Client: My target is the UPF0235 protein SAMN02745221_00332 from Syntrophomonadaceae, possibly just one domain of it: MVRITEVDGRIRLNVKVLPRSSRNGIAGEEGETLKVKLNAPPVDGEANKALTAFLADMLGVPKKDVVIVKGETARHKVVEIRGIDALTCRQIIGQKITG

My starting antibody Fv is: VH: QVQLVQSGAEVKKPGSSVKVSCKASGGTSRIGTTSWVRQAPGQGLEWMGRISPSHGRTNYAQKFQGRVTITADESTSTAYMELSSLRSEDTAVYYCASYILINGVLIGGLHIWGQGTMVTVSS VL: DIQMTQSPSSLSASVGDRVTITCRASQGIRLWLAWYQQKPGKAPKLLIYDASTLETGVPSRFSGSGSGTDFTFTISSLQPEDIATYYCQQLVYLSLTFGGGTKVEIK

Co-folded model of the target and the binder:
Amino acid sequence: MVRITEVDGRIRLNVKVLPRSSRNGIAGEEGETLKVKLNAPPVDGEANKALTAFLADMLGVPKKDVVIVKGETARHKVVEIRGIDALTCRQIIGQKITG
Amino acid sequence: QVQLVQSGAEVKKPGSSVKVSCKASGGTSRIGTTSWVRQAPGQGLEWMGRISPSHGRTNYAQKFQGRVTITADESTSTAYMELSSLRSEDTAVYYCASYILINGVLIGGLHIWGQGTMVTVSS
Amino acid sequence: DIQMTQSPSSLSASVGDRVTITCRASQGIRLWLAWYQQKPGKAPKLLIYDASTLETGVPSRFSGSGSGTDFTFTISSLQPEDIATYYCQQLVYLSLTFGGGTKVEIK
């Protein structure tokens, strides 16, 4: 199951980015990591912008409240999110994975 | 640690409203995401809704949408549940409950419960 | 709201018997199900979370299993102190729906 941690009103989750997909979406889980497919150009800044925008829209938080805190140039990233609690985040992600 | 202490029993007339409080105390914890669950005499548990105090997000069960309002006051570490337009069928024990984080990780259940508040609706 | 169907609604068993309670979700909930014990006049107590993980301090005679839509709660050897009503709860959807409960009594 995707591991969601919460400290001081901020949550963190591990994300694996699957680039060059036909559309943005949740692509399931791999261990405790959320898989996210992105339809983004093969330019590093654009893929990160697409990821944070996608997660912000999915979770209903402002784009500025979604930040990549680790792995900015890697497929495996740690994303920090404000404006949502761990339970609500888990529920939204879980519904996307289950269908 | 953390304990949830609720306000005392209430007797209400039909058509009125009730507001139940739930105070987090002990440890260093502020009031976290808090659910409200009721249980009519001899009946099962019924989830009513929740609030995330740090963000102000609420979610209500469809049955209670429009009659329930859940609020929180972070300065007093207290959550509130207000149920309006009371009927005799609203006679129940009302619980607050919250999940916990172990090493920052969400535990997938309501670990901490208040003692319950009996609300009796009668003429 | 998702429906949680719990069976049986009540049962009687002897001390030492194996007790089995089932919970079925109307939609897939993966492993995100909890089991609670409630004794008369008391708040519910969390026994099991994530379908099968025992809460700290819960005796090992309690266990849970299942995934998706079908879940089972088992007391391997019923004890007198296990007289209570047991509830399942899903935590996937916004409404944290409980099952209808199973009242467990000693014969």

Where is the site?

Consultant: It centers on the target's Asp85 and the following helix, including Leu87, Thr88, Arg90, Gln91 and Gln95, with Glu6 and Glu29 on flanking strands. Numbering runs sequentially along each chain. Binder residues carry VH or VL; the rest are the target's. Every structure and binding effect here is a computer prediction, not a measurement.

Client: Would VL Thr53Ile bind any differently from the starting baseline?

Consultant: No, predicted binding is essentially unchanged. Neither side chain at this CDR-L2 position keeps in contact with the target, so the added hydrophobic surface presumably has nothing to meet. The baseline stays.

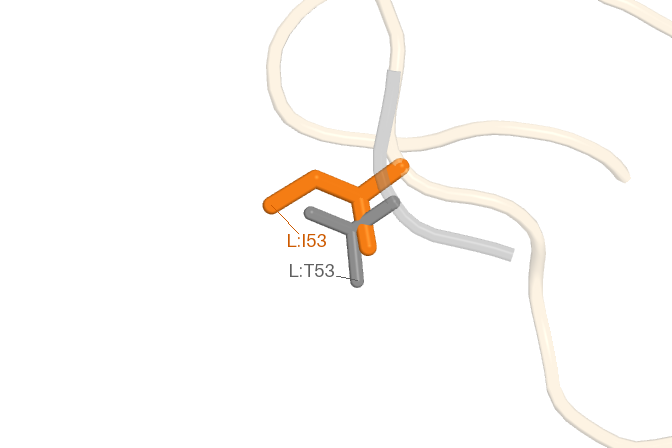
VL Thr53Ile has no target residue near enough to draw; close-ups show old side chains gray, new ones orange and target residues blue. The close-ups each come from a single predicted structure, whose polar contacts are dashed; some don't hold up in repeat predictions, and the text doesn't count them.

Client: Does VH Gly104Phe + VL Asp50Ser reduce binding?

Consultant: Yes, predicted binding falls, so both are dropped. In CDR-H3, VH Phe104 keeps the backbone hydrogen bond with Glu6 and adds contact with Val7. In CDR-L2, however, VL Ser50 loses the aspartate's salt bridge to Arg90. That lost charge pair is a plausible cause, though the mutations aren't separated.

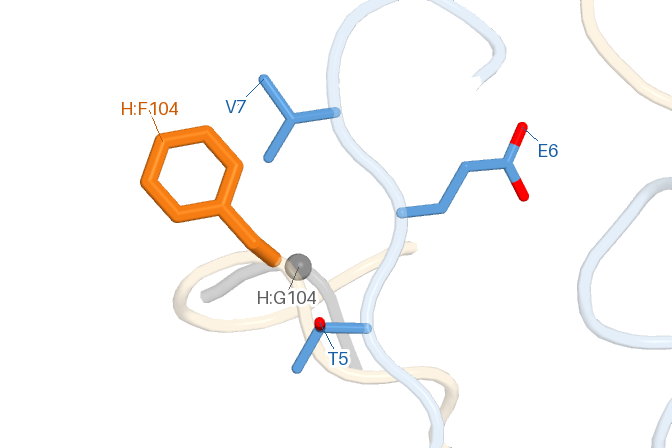
VH Gly104Phe beside target Thr5, Glu6 and Val7.

Client: Can you tell me whether VH Val105Ile + VL Arg30Lys makes a weaker binder?

Consultant: Not weaker, just equivalent in the prediction. VH Ile105 rests against Arg3 as valine does. VL Lys30, in CDR-L1, preserves the Glu29 salt bridge and Thr98 contact while reaching Ile97. Both swaps conserve the chemistry, and neither is kept.

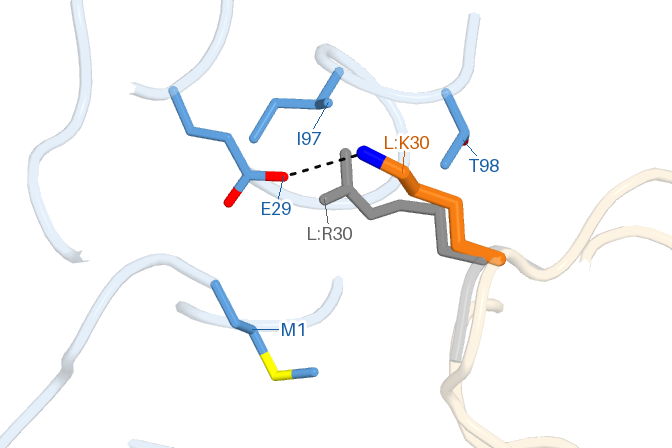
VL Arg30Lys with target Met1, Glu29, Ile97 and Thr98.

Client: Is VH Gly32Ser worth pursuing?

Consultant: Yes, it is predicted to bind better and becomes the baseline. Glycine makes no lasting contact from this CDR-H1 position, whereas serine hydrogen-bonds to Glu6. VH Thr33 also gains contact with Asp85, and VH His55 with Gly9, although contacts with Met1, Arg3 and Arg90 thin out. A small hydroxyl donor seems well suited to the neighboring carboxylate.

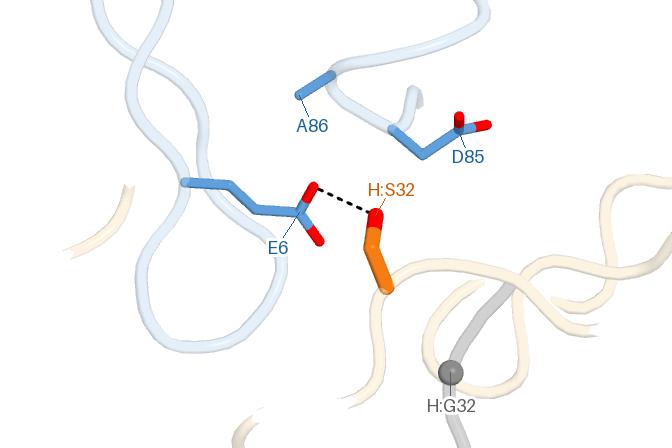
VH Gly32Ser near target Glu6, Asp85 and Ala86.

Client: Would VH Arg50Met bind any differently from this baseline?

Consultant: Yes, more weakly in the model, so arginine stays. From CDR-H2, it lies against Leu87 and hydrogen-bonds to Thr88 and Gln91. Methionine preserves only the Leu87 contact, and the backbone bond from VL Leu91 to Gln91 also goes. The position apparently needs a polar tip as well as a long hydrophobic stem.

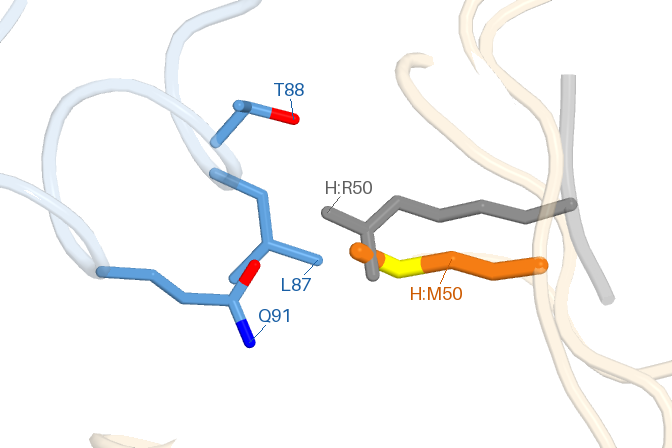
VH Arg50Met facing target Leu87, Thr88 and Gln91.

Client: Does VH Thr33His + VL Arg30Gln reduce binding?

Consultant: Yes, the predicted drop is large, and both are discarded. VH His33 adds a hydrogen bond to Asp85, but neutral VL Gln30 loses the Glu29 salt bridge that both arginine and lysine make. The bond from VH Ser32 to Glu6 disappears too. Lost charge, crowding by histidine, or both could be responsible.

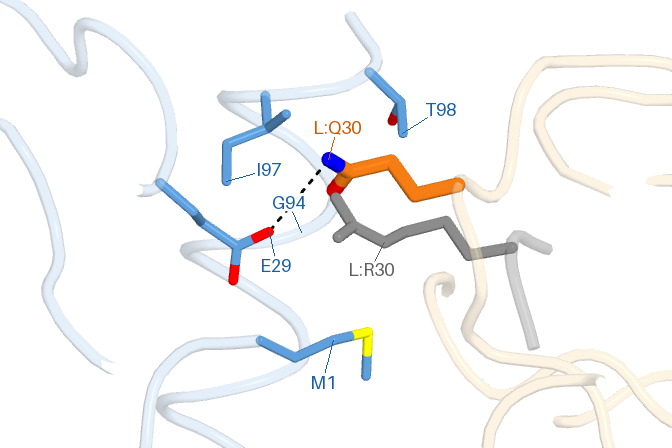
VL Arg30Gln with target Met1, Glu29, Gly94, Ile97 and Thr98.

Client: Tell me whether VH Leu106Arg makes a weaker binder.

Consultant: Yes, far weaker by prediction, so leucine stays. It sits in CDR-H3 against Ala86 and Leu87, while arginine abandons both and merely grazes Ile4. A charged group probably suits this hydrophobic patch poorly, and a new salt bridge between VH Arg30 and Asp8 doesn't compensate.

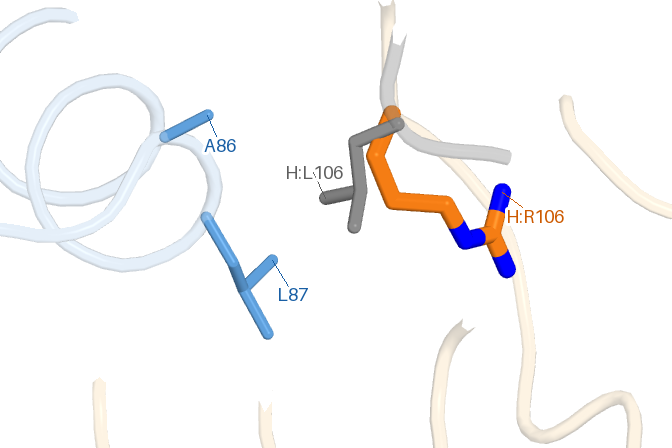
VH Leu106Arg beside target Ala86 and Leu87.

Client: Is VH Ser52Lys + VL Tyr93Asn worth pursuing?

Consultant: No, it is expected to bind much worse. VH Lys52, in CDR-H2, still touches Asp85 and gains a salt bridge with Glu6. VL Asn93, in CDR-L3, retains the backbone bond to Gln91 but loses tyrosine's contact with Gln95. These contact changes don't readily explain so large a fall.

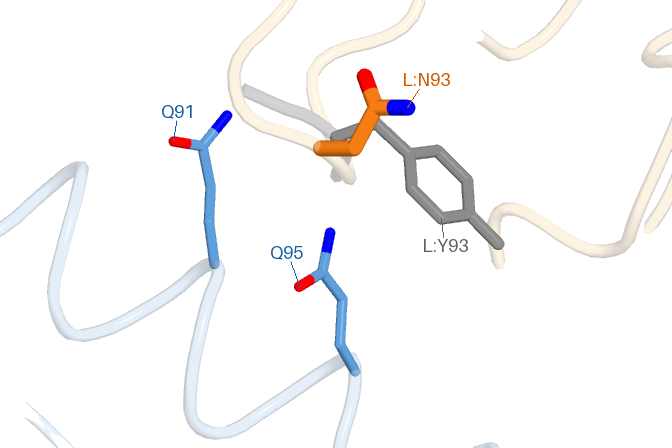
VL Tyr93Asn next to target Gln91 and Gln95.

Client: Would VH Thr33Ser + VL Leu94Phe bind any differently from the baseline?

Consultant: Yes, more strongly in the prediction, and both join the baseline. In CDR-L3, VL Phe94 extends leucine's contact with Gln91 to Ile92. The smaller VH Ser33 eases away from Asp85, while VH Arg50 trades its Gln91 hydrogen bond for an Asp85 salt bridge. Broader helix coverage and that charge pair may both help, but neither mutation can take sole credit.

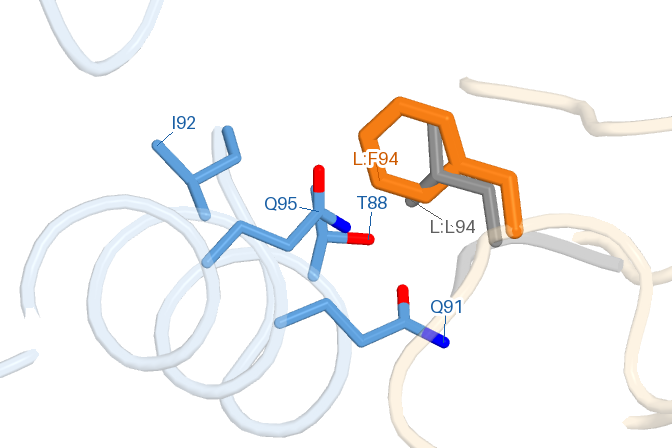
VL Leu94Phe with target Thr88, Gln91, Ile92 and Gln95.

Client: Does VH Arg57Thr + VL Leu96Gln reduce binding?

Consultant: No, predicted binding holds, though the baseline stays. VH Thr57, in CDR-H2, lacks arginine's hydrogen bonds to the Gly60 and Gly83 backbones. VL Gln96 only brushes Leu87, where leucine sits snugly. Even the bond from VH Ser32 to Glu6 goes. The contacts don't explain why these losses are tolerated.

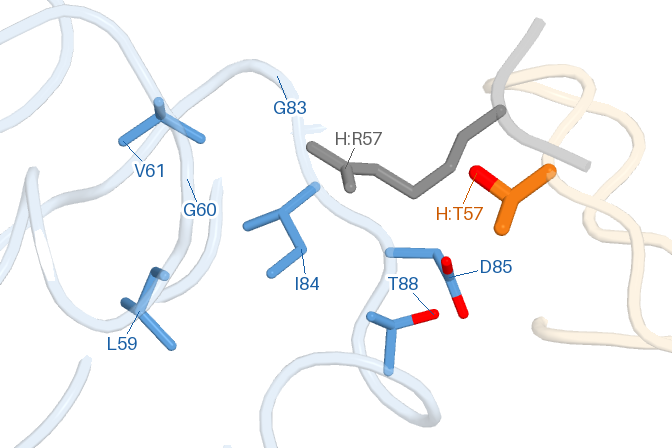
VH Arg57Thr with target Leu59, Gly60, Val61, Gly83, Ile84, Asp85 and Thr88.

Client: I wonder whether VH Asn59Asp + VL Asp50Lys makes a weaker binder.

Consultant: Yes, a much weaker one in the model, so neither is kept. VL Lys50 touches Met1 but forfeits the Arg90 salt bridge, putting a positive charge near another. VH Asp59, in CDR-H2, loses asparagine's faint touch on Thr88, and VH Arg50 lets go of Asp85. With the serine mutant, this suggests that Arg90 favors an acidic partner, although both results involve a second mutation.

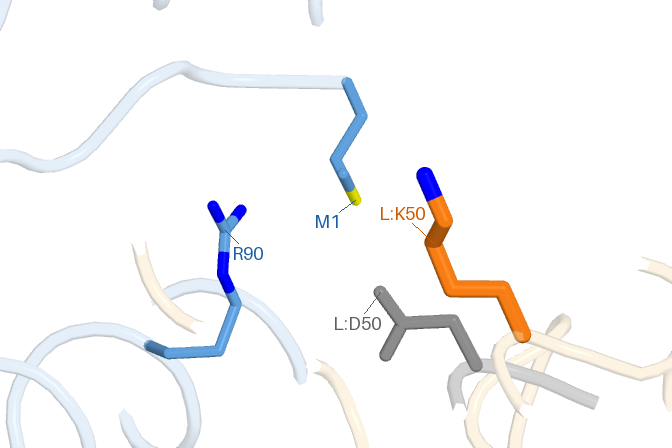
VL Asp50Lys near target Met1 and Arg90.

Client: Is VH Asn59Tyr + VH Gly104Tyr worth pursuing?

Consultant: Not for binding, which is predicted to be unchanged. VH Tyr59 settles against Thr88, and VH Tyr104 reaches Thr5 and Val7 while keeping the backbone bond with Glu6. Extra contact brings no evident gain. An aromatic ring seems tolerated at VH 104, which points further toward VL Asp50Ser as the trouble in the VH Gly104Phe mutant.

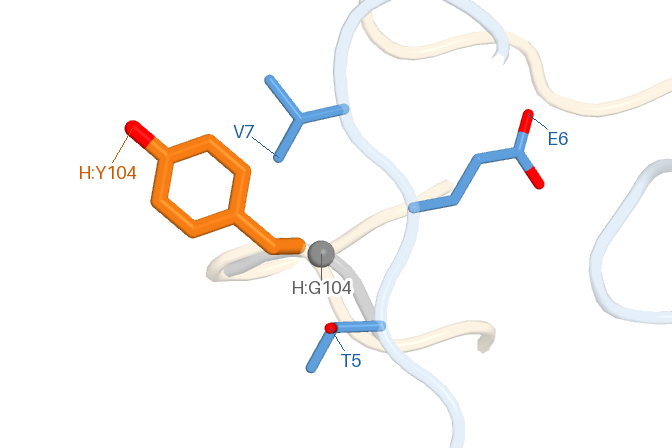
VH Gly104Tyr beside target Thr5, Glu6 and Val7.

Client: Would VH Arg50Gln + VL Phe94Asn bind any differently from the baseline?

Consultant: Yes, far more weakly by prediction, so both are dropped. VH Gln50 loses the Asp85 salt bridge and Thr88 hydrogen bond, and hardly reaches Leu87. VL Asn94 exchanges the ring's contacts with Gln91 and Ile92 for a hydrogen bond to Gln95. The backbone bonds from VL Leu91 and VL Tyr93 to Gln91 also vanish, suggesting a looser hold on the helix.

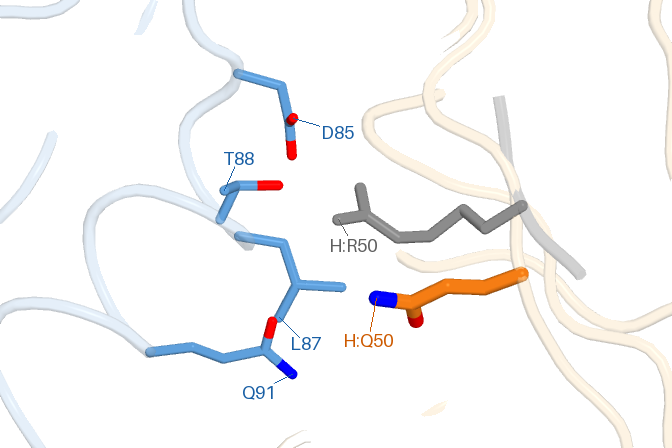
VH Arg50Gln with target Asp85, Leu87, Thr88 and Gln91.

Client: Does VH Arg50Pro reduce binding?

Consultant: Yes, sharply in the prediction, and arginine stays. Proline loses all of arginine's contacts with Asp85, Leu87 and Thr88, and the same CDR-L3 backbone bonds to Gln91 disappear. Proline may also strain the backbone, but the methionine and glutamine mutants fit a shared explanation: none supplies arginine's combination of reach, charge and hydrogen bonding.

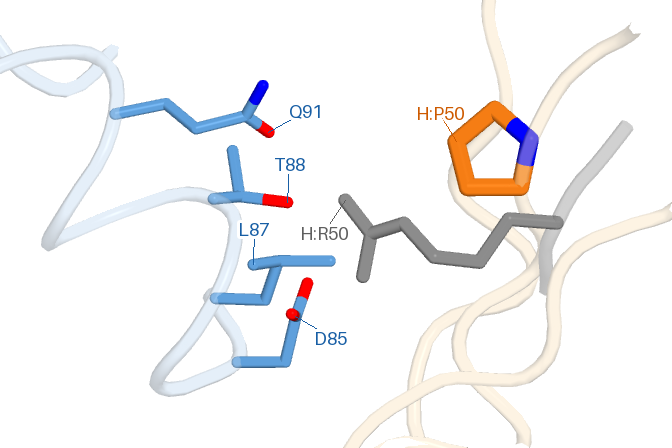
VH Arg50Pro facing target Asp85, Leu87, Thr88 and Gln91.

Client: Can you tell me whether VH Tyr99Phe + VL Val92Leu makes a weaker binder?

Consultant: Not weaker; predicted to be stronger, in fact, so both are kept. In CDR-H3, VH Phe99 touches Leu87 as tyrosine does, and the hydroxyl's original bond to Asp85 is already absent in the baseline. VL Leu92 retains the backbone bond to Gln95 and adds side-chain contact with Gly94 and Gln95. Shedding an idle hydroxyl and covering more helix could each contribute.

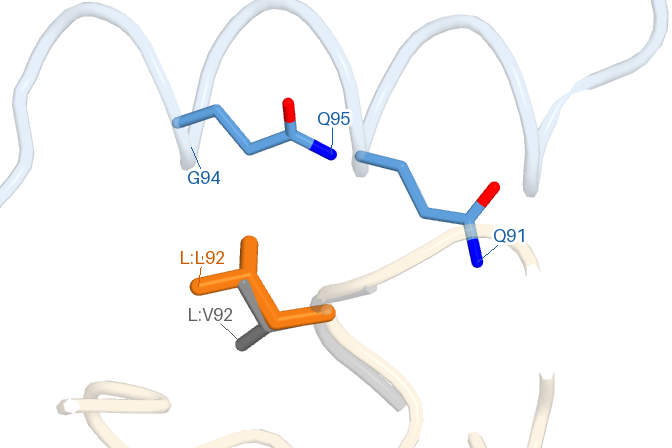
VL Val92Leu with target Gln91, Gly94 and Gln95.

Client: Which design is best overall?

Consultant: That mutant, carrying VH Gly32Ser + VH Thr33Ser + VH Tyr99Phe + VL Val92Leu + VL Leu94Phe. Its modelled interface is confident, and its predicted binding is far better than at the start.

Its sequence is: VH: QVQLVQSGAEVKKPGSSVKVSCKASGGTSRISSTSWVRQAPGQGLEWMGRISPSHGRTNYAQKFQGRVTITADESTSTAYMELSSLRSEDTAVYYCASFILINGVLIGGLHIWGQGTMVTVSS VL: DIQMTQSPSSLSASVGDRVTITCRASQGIRLWLAWYQQKPGKAPKLLIYDASTLETGVPSRFSGSGSGTDFTFTISSLQPEDIATYYCQQLLYFSLTFGGGTKVEIK

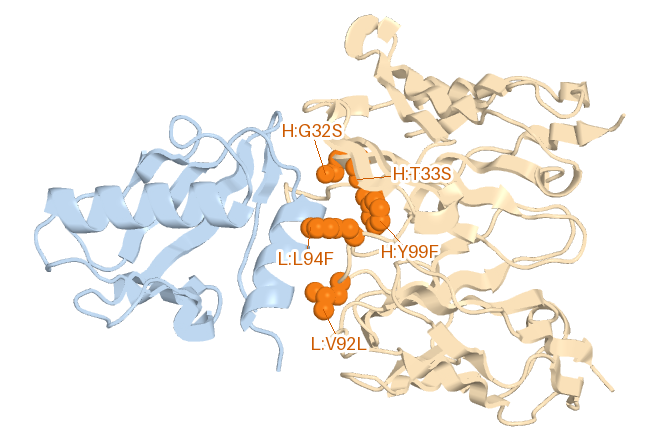
The final complex, with the target pale blue, the binder pale orange and side chains that differ from the start as orange spheres.

Client: What does this target want from a binder?

Consultant: The predictions favor arginine at VH 50 to span Asp85, Leu87 and Thr88, a hydrophobic leucine at VH 106 against Ala86 and Leu87, and a small hydrogen-bond donor at VH 32 for Glu6. Single mutations support each of those choices.

On evidence from paired mutations, they also favor an acid at VL 50 for Arg90, a positive charge at VL 30 for Glu29, serine at VH 33 and phenylalanine at VH 99. Along the helix, they prefer leucine at VL 92 and aromatic rings at VL 93 and VL 94, with the CDR-L3 backbone bonded to Gln91 and Gln95.

Avoid replacing VH Arg50, putting charge on the Ala86 and Leu87 patch, or breaking the salt bridges to Glu29 and Arg90. Be wary of bulk at VH 33 and VH 52, where a new polar bond still accompanies much weaker predicted binding.